Side-chain changes in an antibody Fv against a type III secretion chaperone

The target is a type III secretion system chaperone from Gammaproteobacteria. Its site combines acidic loops with nonpolar side chains from a strand and the neighbouring helices.

Target sequence: MLNIIYRLYDALGLEIDGDEPALVIDNELTVYFKESDDCLEMCCPVGPLPTDVSRLYKALQLNYCGPVVLATDAENTVLLALLRFADSCLASELESGLQQLIATTRHLRKTIIES

Starting Fv: VH: EVQLVESGGGLVQPGGSLRLSCAASGFNLKYRTINWVRQAPGKGLEWVGEILREGKGFTTHYAESVKGRFTISRDDSKNSLYLQMNSLKTEDTAVYYCARIRHQLKDIGQYYVYFDPWGQGTTVTVSS VL: DIVMTQTPLSLSVTPGQPASISCKSSQSLVDSNGSTYLNWVLQKPGQSPQRLIYEVSKLASGVPDRFSGSGSGTDFTLKISRVEAEDVGVYYCMQLLGLITFGQGTKLEIK

Modelled complex:
């Protein structure tokens, strides 16, 4: 079951560490991998959940148009960026999705969290 | 705790053989590229060779000064590497370190690369 | 093989004074993706080497901010803003773009 994640790491040119369920980007972002039922999930914490309605509406509007899903944790404290993939996805699809997730998270940190 | 521990150093005559060990703890050796680096007395650091991780087929590479005489091998059941040194010369006298190379993702296709950890070293003396 | 040349090879510094070490590579250490494979390691007396700086200027965990690294392409510099007694040892630049090579080392001593 971890075979697809190991194929992703190999495609990225990374040494596989069986102890770490997360991928750190630039000492800045952490992408977590989770298997549930029939899907694989990538999750990247973006930052503290904004408290103003206009920024929350911007996050919801991005859900309408893009593949990356914006959500919050169970306690409504952290803005999360998510992508989900079917069990059968290719490592190249995971790599492309990871690239989209990183780019979206960086954009949101600049425009929604830091503004 | 992530560690590398070398052992097996000692005194040997020129032309002799010696086998060094590098035992890993806190990580699985088969998923990591490991390097051997040596330091002659009063001299600087010199790369000796590497064994690549499983995803790279455990390929080995050696410095020209040791090629054909030194061989890196592995034993997964002991989470250990070995440096077999044959036809030893006096210029092979050194402290021998093993070190783990680490790639840390900076962005897709971009990496930070460094050695972490280094072992404590084991001393090899080749003299008559 | 990529040749790494350090200057000076020995440096004697009064405590509290700055120190600067130069490292020059025989070819660029930048790969096609823009990463620069230049590290600094420190070997304190009687110890194994330890990482100090990676990617030219990034401090390893636990390294005090009086250390800094700079440079680009083929010319690199390690600086210590105020040398302390614990900084004594041998400093090596090293490259990881090709087959790994080290500079000759710079021995830092306290006067």
């Amino acid at each position: 079951m971890l075979n697809i994640i190991y194929r992703l790491y190999d495609a990225l040119g990374l040494e596989i560490d069986g102890d770490e369920p997360a991928l750190v980007i630039d000492n800045e972002l952490t992408v977590y991998f989770k298997e549930s039922d029939d899907c694989l999930e990538m999750c990247c914490p973006v930052g503290p959940l904004p408290t103003d309605v206009s920024r929350l509406y911007k996050a919801l509007q991005l859900n309408y148009c893009g593949p990356v899903v914006l959500a919050t944790d169970a306690e409504n404290t952290v803005l999360l960026a998510l992508l989900r993939f079917a069990d059968s996805c290719l490592a190249s699809e995971l790599e492309s999705g990871l690239q989209q997730l990183i780019a979206t998270t960086r954009h949101l940190r600049k425009t929604i969290i830091e503004s | 705790e992530v560690q590398l521990v070398e052992s097996g150093g000692g005194l040997v005559q020129p032309g002799g053989s010696l086998r060094l060990s590098c035992a890993a703890s806190g990580f699985n050796l088969k998923y990591r590229t490991i390097n051997w680096v040596r330091q002659a007395p009063g001299k600087g650091l010199e790369w000796v060779g590497e064994i690549l991780r499983e995803g790279k087929g455990f390929t080995t590479h050696y410095a020209e000064s040791v090629k054909g005489r030194f061989t890196i091998s592995r034993d997964d059941s002991k989470n250990s590497l070995y440096l077999q040194m044959n036809s030893l010369k006096t210029e092979d006298t050194a402290v021998y370190y093993c070190a783990r190379i680490r790639h840390q993702l900076k962005d897709i296709g971009q990496y930070y690369v460094y050695f972490d950890p280094w072992g404590q070293g084991t001393t090899v003396t080749v003299s008559s | 093989d990529i040749v790494m040349t350090q200057t000076p090879l020995s440096l004697s510094v009064t405590p509290g004074q700055p120190a600067s070490i130069s490292c020059k590579s025989s070819q660029s250490l930048v790969d096609s993706n823009g990463s620069t494979y230049l590290n600094w390691v420190l070997q304190k007396p009687g110890q194994s080497p330890q990482r100090l700086i990676y990617e030219v200027s990034k401090l390893a965990s636990g390294v005090p901010d009086r250390f800094s690294g700079s440079g680009s392409g083929t010319d690199f510099t390690l600086k210590i803003s105020r040398v302390e007694a614990e900084d004594v040892g041998v400093y090596y630049c090293m490259q990881l773009l090709g087959l790994i090579t080290f500079g000759q080392g710079t021995k830092l001593e306290i006067k």

Binder residues are labelled VH or VL and numbered sequentially along each chain, and unlabelled residues belong to the target. All structures and effects on binding are computed, not measured. Each trial modifies the running best, which is initially the starting Fv.

1. VH L105K replaces a CDR-H3 leucine that rests against target L14, L23 and I25 and shares a backbone-to-backbone hydrogen bond with D26. The change is predicted to destabilize the complex greatly. No reliable binding mode emerges, probably because a charged amine is costly to bury among nonpolar side chains.

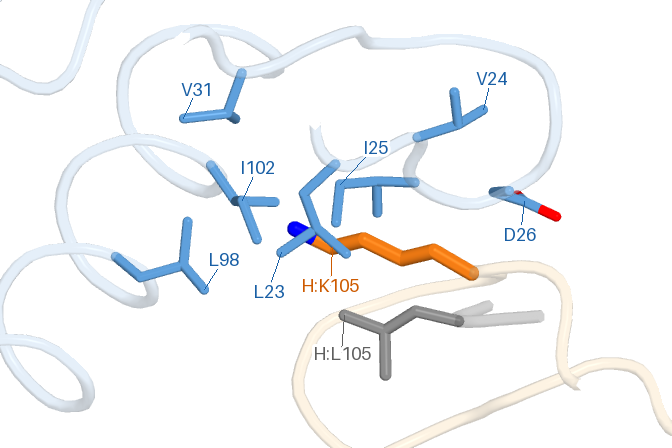
VH L105K is overlaid on the earlier pose, with the old side chain gray, the new one orange, and target residues including L23, I25 and D26 blue. Here and below, any dashes link polar atoms that lie close in one sampled model; a bond that most other predictions lack is treated as absent in the text.

2. VH Y31A removes a CDR-H1 ring lying against target I16, while VH Y112F removes the hydroxyl from a CDR-H3 tyrosine that touches and hydrogen-bonds to D26. This variant is expected to be a weaker binder. Its placement is uncertain, and lost packing or a lost hydrogen bond could be responsible.

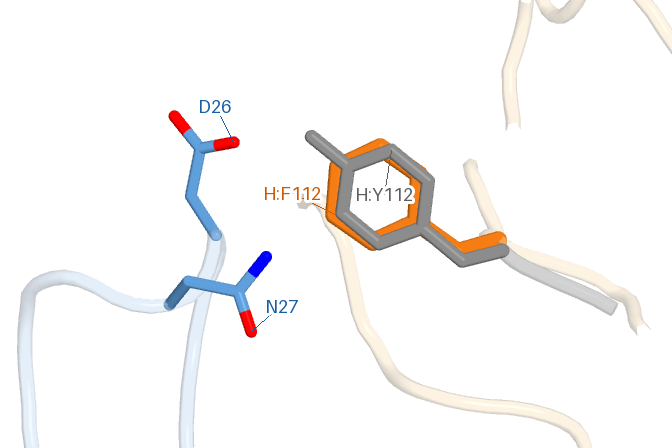
VH Y112F is shown beside target D26 and N27.

3. In CDR-H3, VH D107E lengthens an acid paired with target R106, and VH Y111S shrinks a tyrosine that contacts L14 and hydrogen-bonds to the L12 backbone. The pair is predicted to stabilize the complex and becomes the running best. VH E107 keeps the salt bridge despite lying near the like-charged D26, VH S111 only grazes L12 and L14, and VH I108 loses contact with I102. Glutamate's reach may help, but the contacts do not explain the gain.

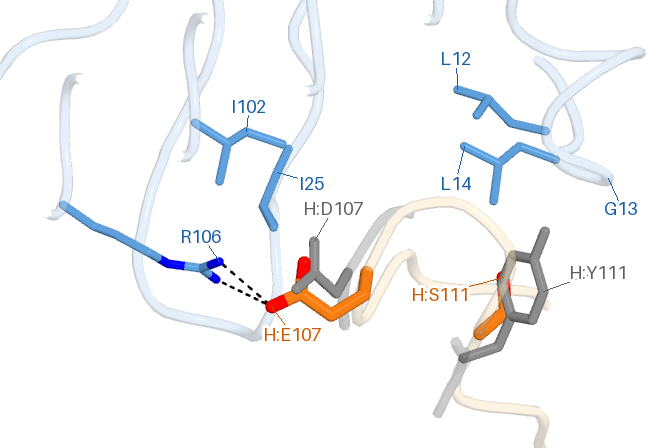
VH D107E and VH Y111S appear with target L12, L14 and R106.

4. VH R100Y replaces a CDR-H3 arginine that scarcely reaches target D17, and VH L105I reshapes the leucine on L14, L23 and I25. A much weaker binder is expected. The model finds no dependable pose. Branching nearer the backbone may spoil the fit at VH 105, although the lost positive charge could also matter.

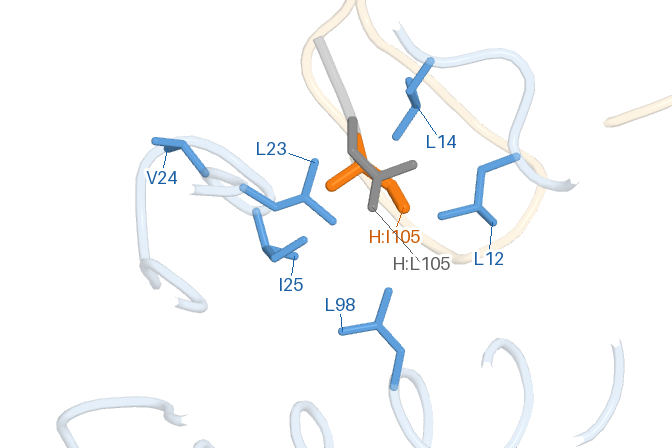
VH L105I is shown among target L14, L23 and I25.

5. VH H103R replaces a CDR-H3 histidine that lies against target L14 and E15 and hydrogen-bonds to E15 through both backbone and side chain. Next to it, VH Q104H replaces a hydrogen-bond partner of N27. Together they are predicted to destabilize the complex severely. Both new residues merely brush the target, so the missing hydrogen bonds are a likely cause.

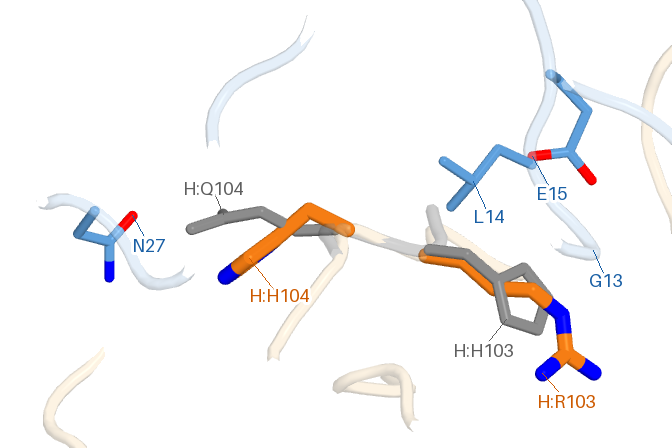
VH H103R and VH Q104H appear with target L14, E15 and N27.

6. VH I108W enlarges a CDR-H3 isoleucine nestled among the target's helical residues L12, E95, L98 and Q99. The result is expected to be a far weaker binder. It cannot be placed with confidence, which suggests that the indole is too bulky for this space.

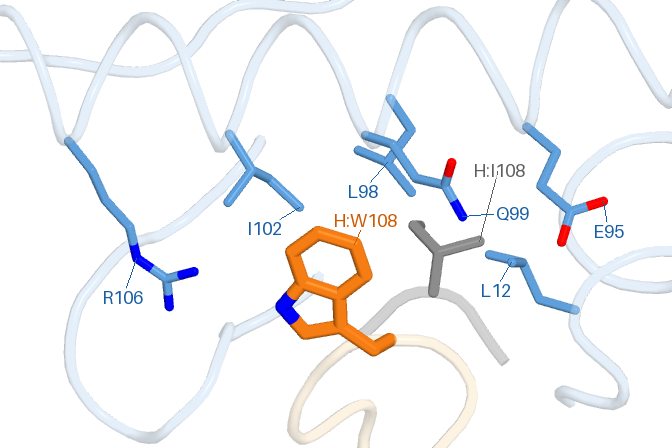
VH I108W is drawn with target L12, E95, L98 and Q99.

7. VH Q104Y and VH E107F put aromatic rings in place of the hydrogen-bond partner of target N27 and the salt-bridge partner of R106. A large destabilization is predicted, and the pose is unresolved. Phenylalanine cannot form the salt bridge and tyrosine may fit poorly beside N27, but their effects cannot be separated.

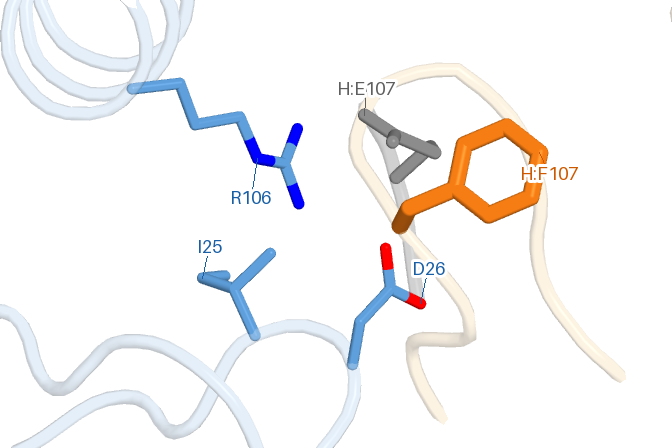
VH E107F is shown near target I25, D26 and R106.

8. VH G55K adds a side chain in CDR-H2 where glycine just reaches target D10. VH K106W replaces a CDR-H3 lysine that skims I25, D26 and R106. This combination is expected to be a much weaker binder, and it has no convincing pose. Such light contacts explain little, though glycine's flexibility or the original lysine's charge near D26 may matter.

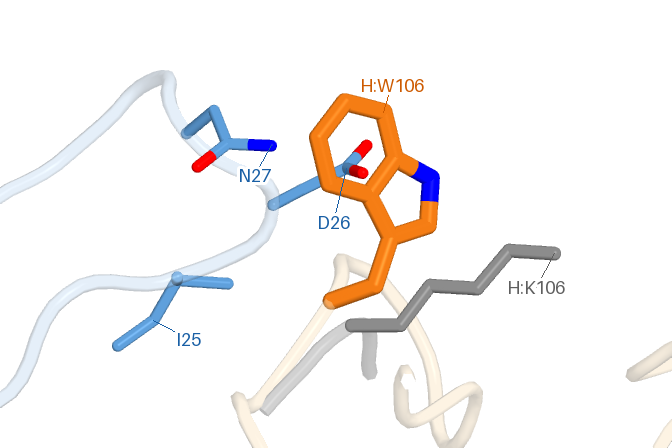
VH K106W is overlaid on the earlier pose beside target I25, D26 and N27.

9. VH Q104L removes the amide that hydrogen-bonds to target N27, and VH E107Q neutralizes the acid paired with R106. These changes are predicted to destabilize the complex strongly. No trustworthy contacts are available, but with side-chain size roughly preserved, the loss of one or both polar interactions is the likely reason.

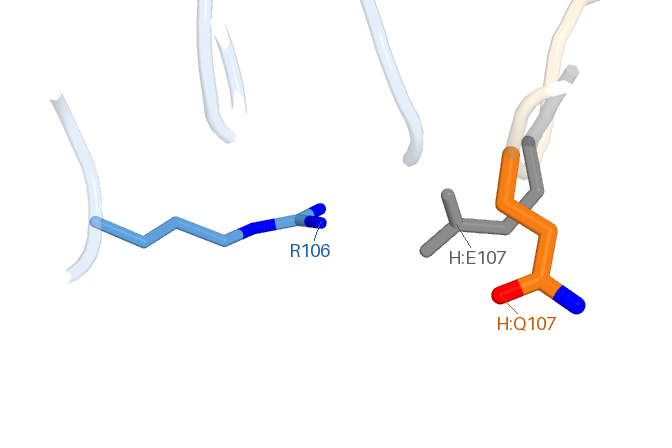
VH E107Q appears with target R106.

10. VH R32N shortens a CDR-H1 arginine that lies against target E15 and forms salt bridges with E15 and D17. The variant is expected to be a stronger binder and becomes the running best. VH N32 still touches E15, and VH Y31 gains packing against I16. A compact side chain may let the loop settle better, outweighing the lost salt bridges.

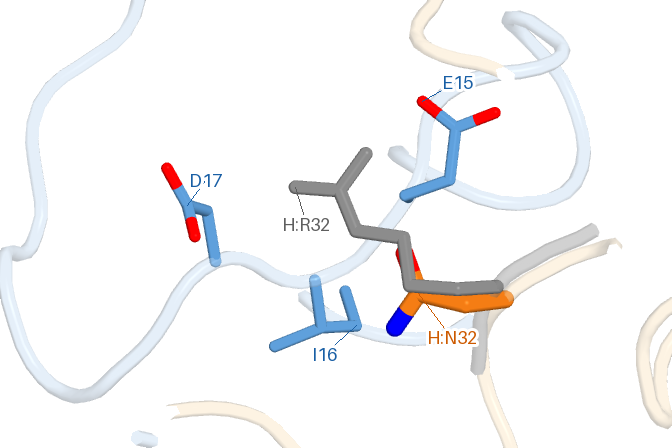
VH R32N is shown along target E15, I16 and D17.

11. VH Y31H exchanges the ring resting on target I16, and VH G55V replaces the glycine at the fringe of D10. Predicted stability is essentially unchanged, so the running best stays. Both new residues keep those contacts. VH R53 trades its D10 salt bridge for hydrogen bonds to the G13 and L14 backbone, and VH L105 gains contact with L12, so gains and losses may cancel.

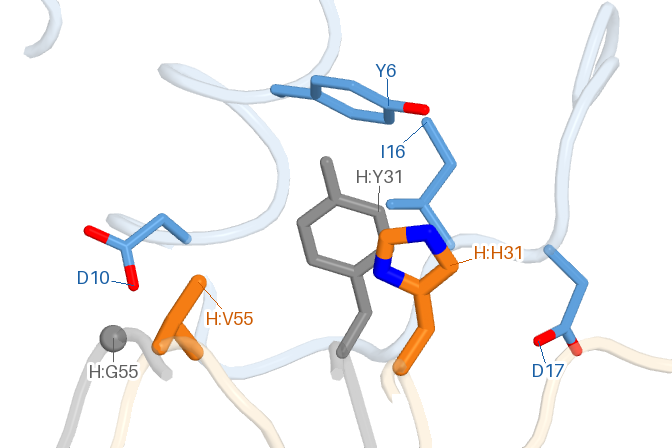
VH Y31H and VH G55V appear with target Y6, D10 and I16.

12. VH N32Y enlarges the asparagine touching target E15, while VH R102Y replaces a CDR-H3 arginine salt-bridged to D17. The pair is predicted to destabilize the complex. VH Y32 contacts E15 and D17 and hydrogen-bonds to D17, but VH Y102 only grazes E15, and VH R100 also loses its D17 salt bridge. The new hydrogen bond probably cannot repay the lost charge pairing.

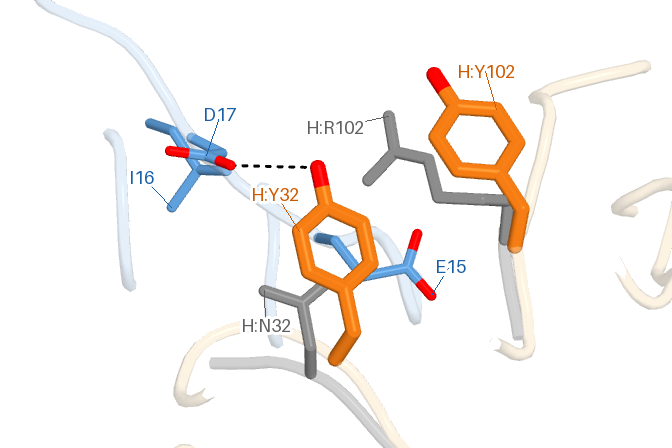
VH N32Y and VH R102Y are drawn beside target E15, I16 and D17.

13. VH S111W enlarges the serine that lightly touches target L12 and L14, and VL K58V replaces a CDR-L2 lysine with no persistent target contact. A stronger binder is expected, and both changes join the running best. VH W111 hydrogen-bonds to the L12 backbone, VL V58 brushes N27, and VH Y112 gains packing against D26. The indole plausibly helps by supplying a bond like the starting tyrosine's, though the VL change may contribute.

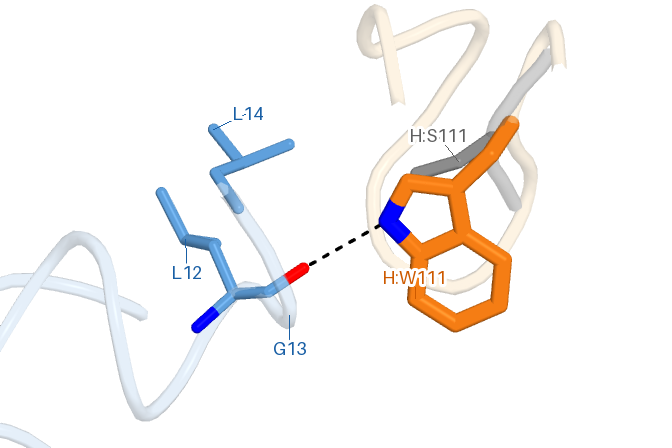
VH S111W is shown with target L12, G13 and L14.

14. VH I108R puts a long, charged side chain where isoleucine meets target L12, E95, L98 and Q99. This is predicted to destabilize the complex greatly, leaving no well-defined pose. Even with E95 nearby, the space seems to need a compact nonpolar group, consistent with the tryptophan result.

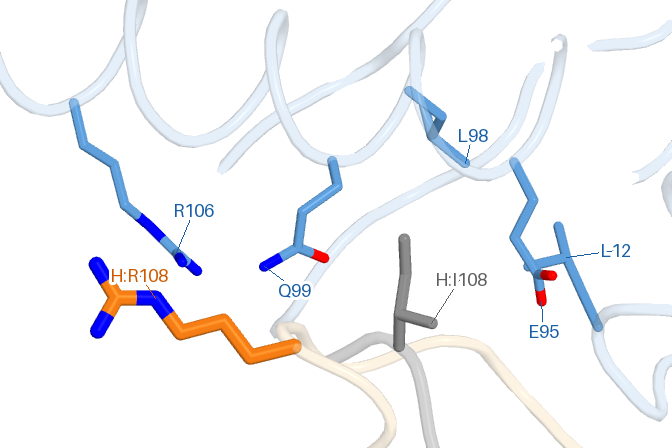
VH I108R is overlaid on the earlier pose among target L12, E95, L98 and Q99.

15. VH H103D substitutes an acid for the histidine that touches and hydrogen-bonds to target E15. The variant is expected to be a far weaker binder. Its binding mode is uncertain, but repulsion between the two carboxylates is a reasonable explanation.

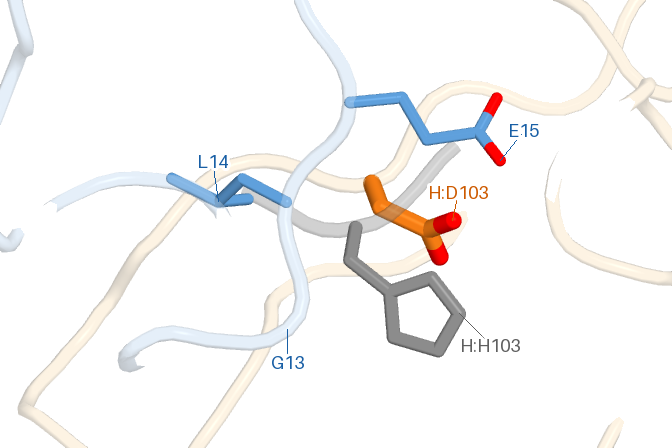
VH H103D appears beside target G13, L14 and E15.

16. VH N32S shortens the asparagine that contacts target E15 and now hydrogen-bonds to the I16 backbone. VH L105G deletes the side chain covering L14, L23 and I25. Severe destabilization is predicted, with no reliable placement. Uncovering the nonpolar patch would fit the other VH 105 results, although the serine's share is unknown.

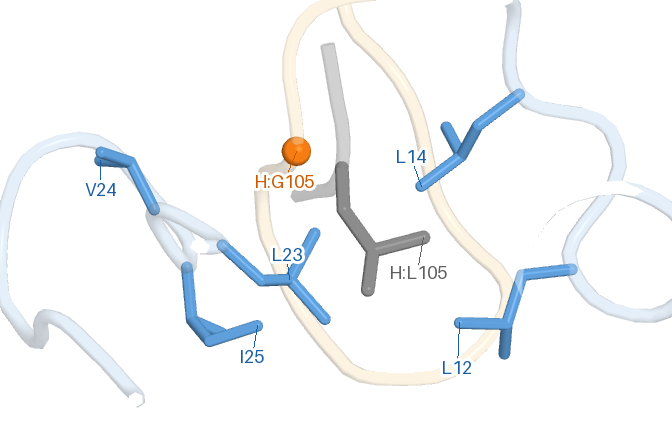
VH L105G is overlaid on the earlier pose near target L14, L23 and I25.

17. VH H103N swaps the histidine bonded to target E15 for a neutral amide. It is expected to be a weaker binder, by a smaller margin than the aspartate variant. Asparagine keeps the E15 contacts, VH R102 gains a salt bridge to E15, and VH W111 gains contact with L12, but VH N32 loses its bond to the I16 backbone. The ring may position the neighbouring loops better, though these mixed contacts do not settle the cause.

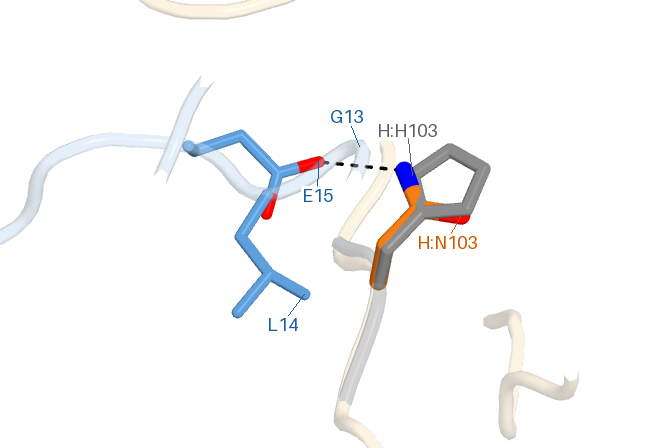
VH H103N is drawn with target G13, L14 and E15.

The best design overall comes from trial 13 and differs from the start by VH R32N, VH D107E, VH Y111W and VL K58V. Its interface is modelled with confidence, and it is expected to be a much stronger binder than the starting Fv.

Final Fv: VH: EVQLVESGGGLVQPGGSLRLSCAASGFNLKYNTINWVRQAPGKGLEWVGEILREGKGFTTHYAESVKGRFTISRDDSKNSLYLQMNSLKTEDTAVYYCARIRHQLKEIGQWYVYFDPWGQGTTVTVSS VL: DIVMTQTPLSLSVTPGQPASISCKSSQSLVDSNGSTYLNWVLQKPGQSPQRLIYEVSVLASGVPDRFSGSGSGTDFTLKISRVEAEDVGVYYCMQLLGLITFGQGTKLEIK

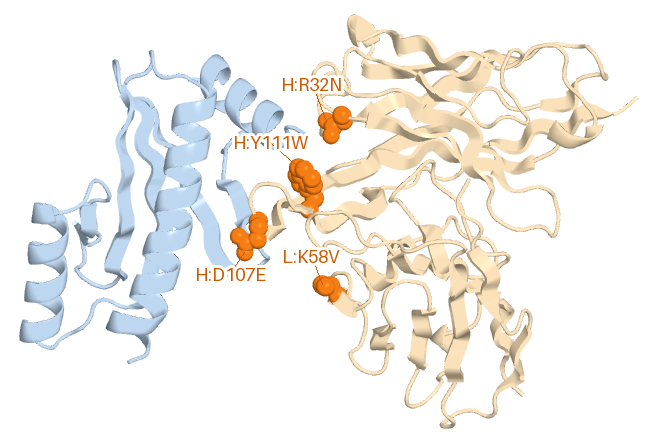
The whole final complex shows the target in pale blue and the binder in pale orange, with side chains that differ from the start as orange spheres.

The predictions favor an interface carried by CDR-H3, with leucine at VH 105 on target L14, L23 and I25, and isoleucine at VH 108 against the helices. Around them, they favor histidine at VH 103 for E15, glutamine at VH 104 for N27, an acid at VH 107 for R106, and arginines at VH 100 and VH 102 for D17. Aromatic hydrogen-bond donors at VH 111 and VH 112 serve the L12 backbone and D26. In CDR-H1, a ring at VH 31 covers I16, and asparagine is preferred to arginine at VH 32.

The preferences at VH 32, 103, 105 and 108 have support from single changes, while the others rest on paired ones. The predictions argue against charge or side-chain loss at VH 105, bulk or charge at VH 108, an acid facing E15, and giving up the polar partners of D17, N27 and R106.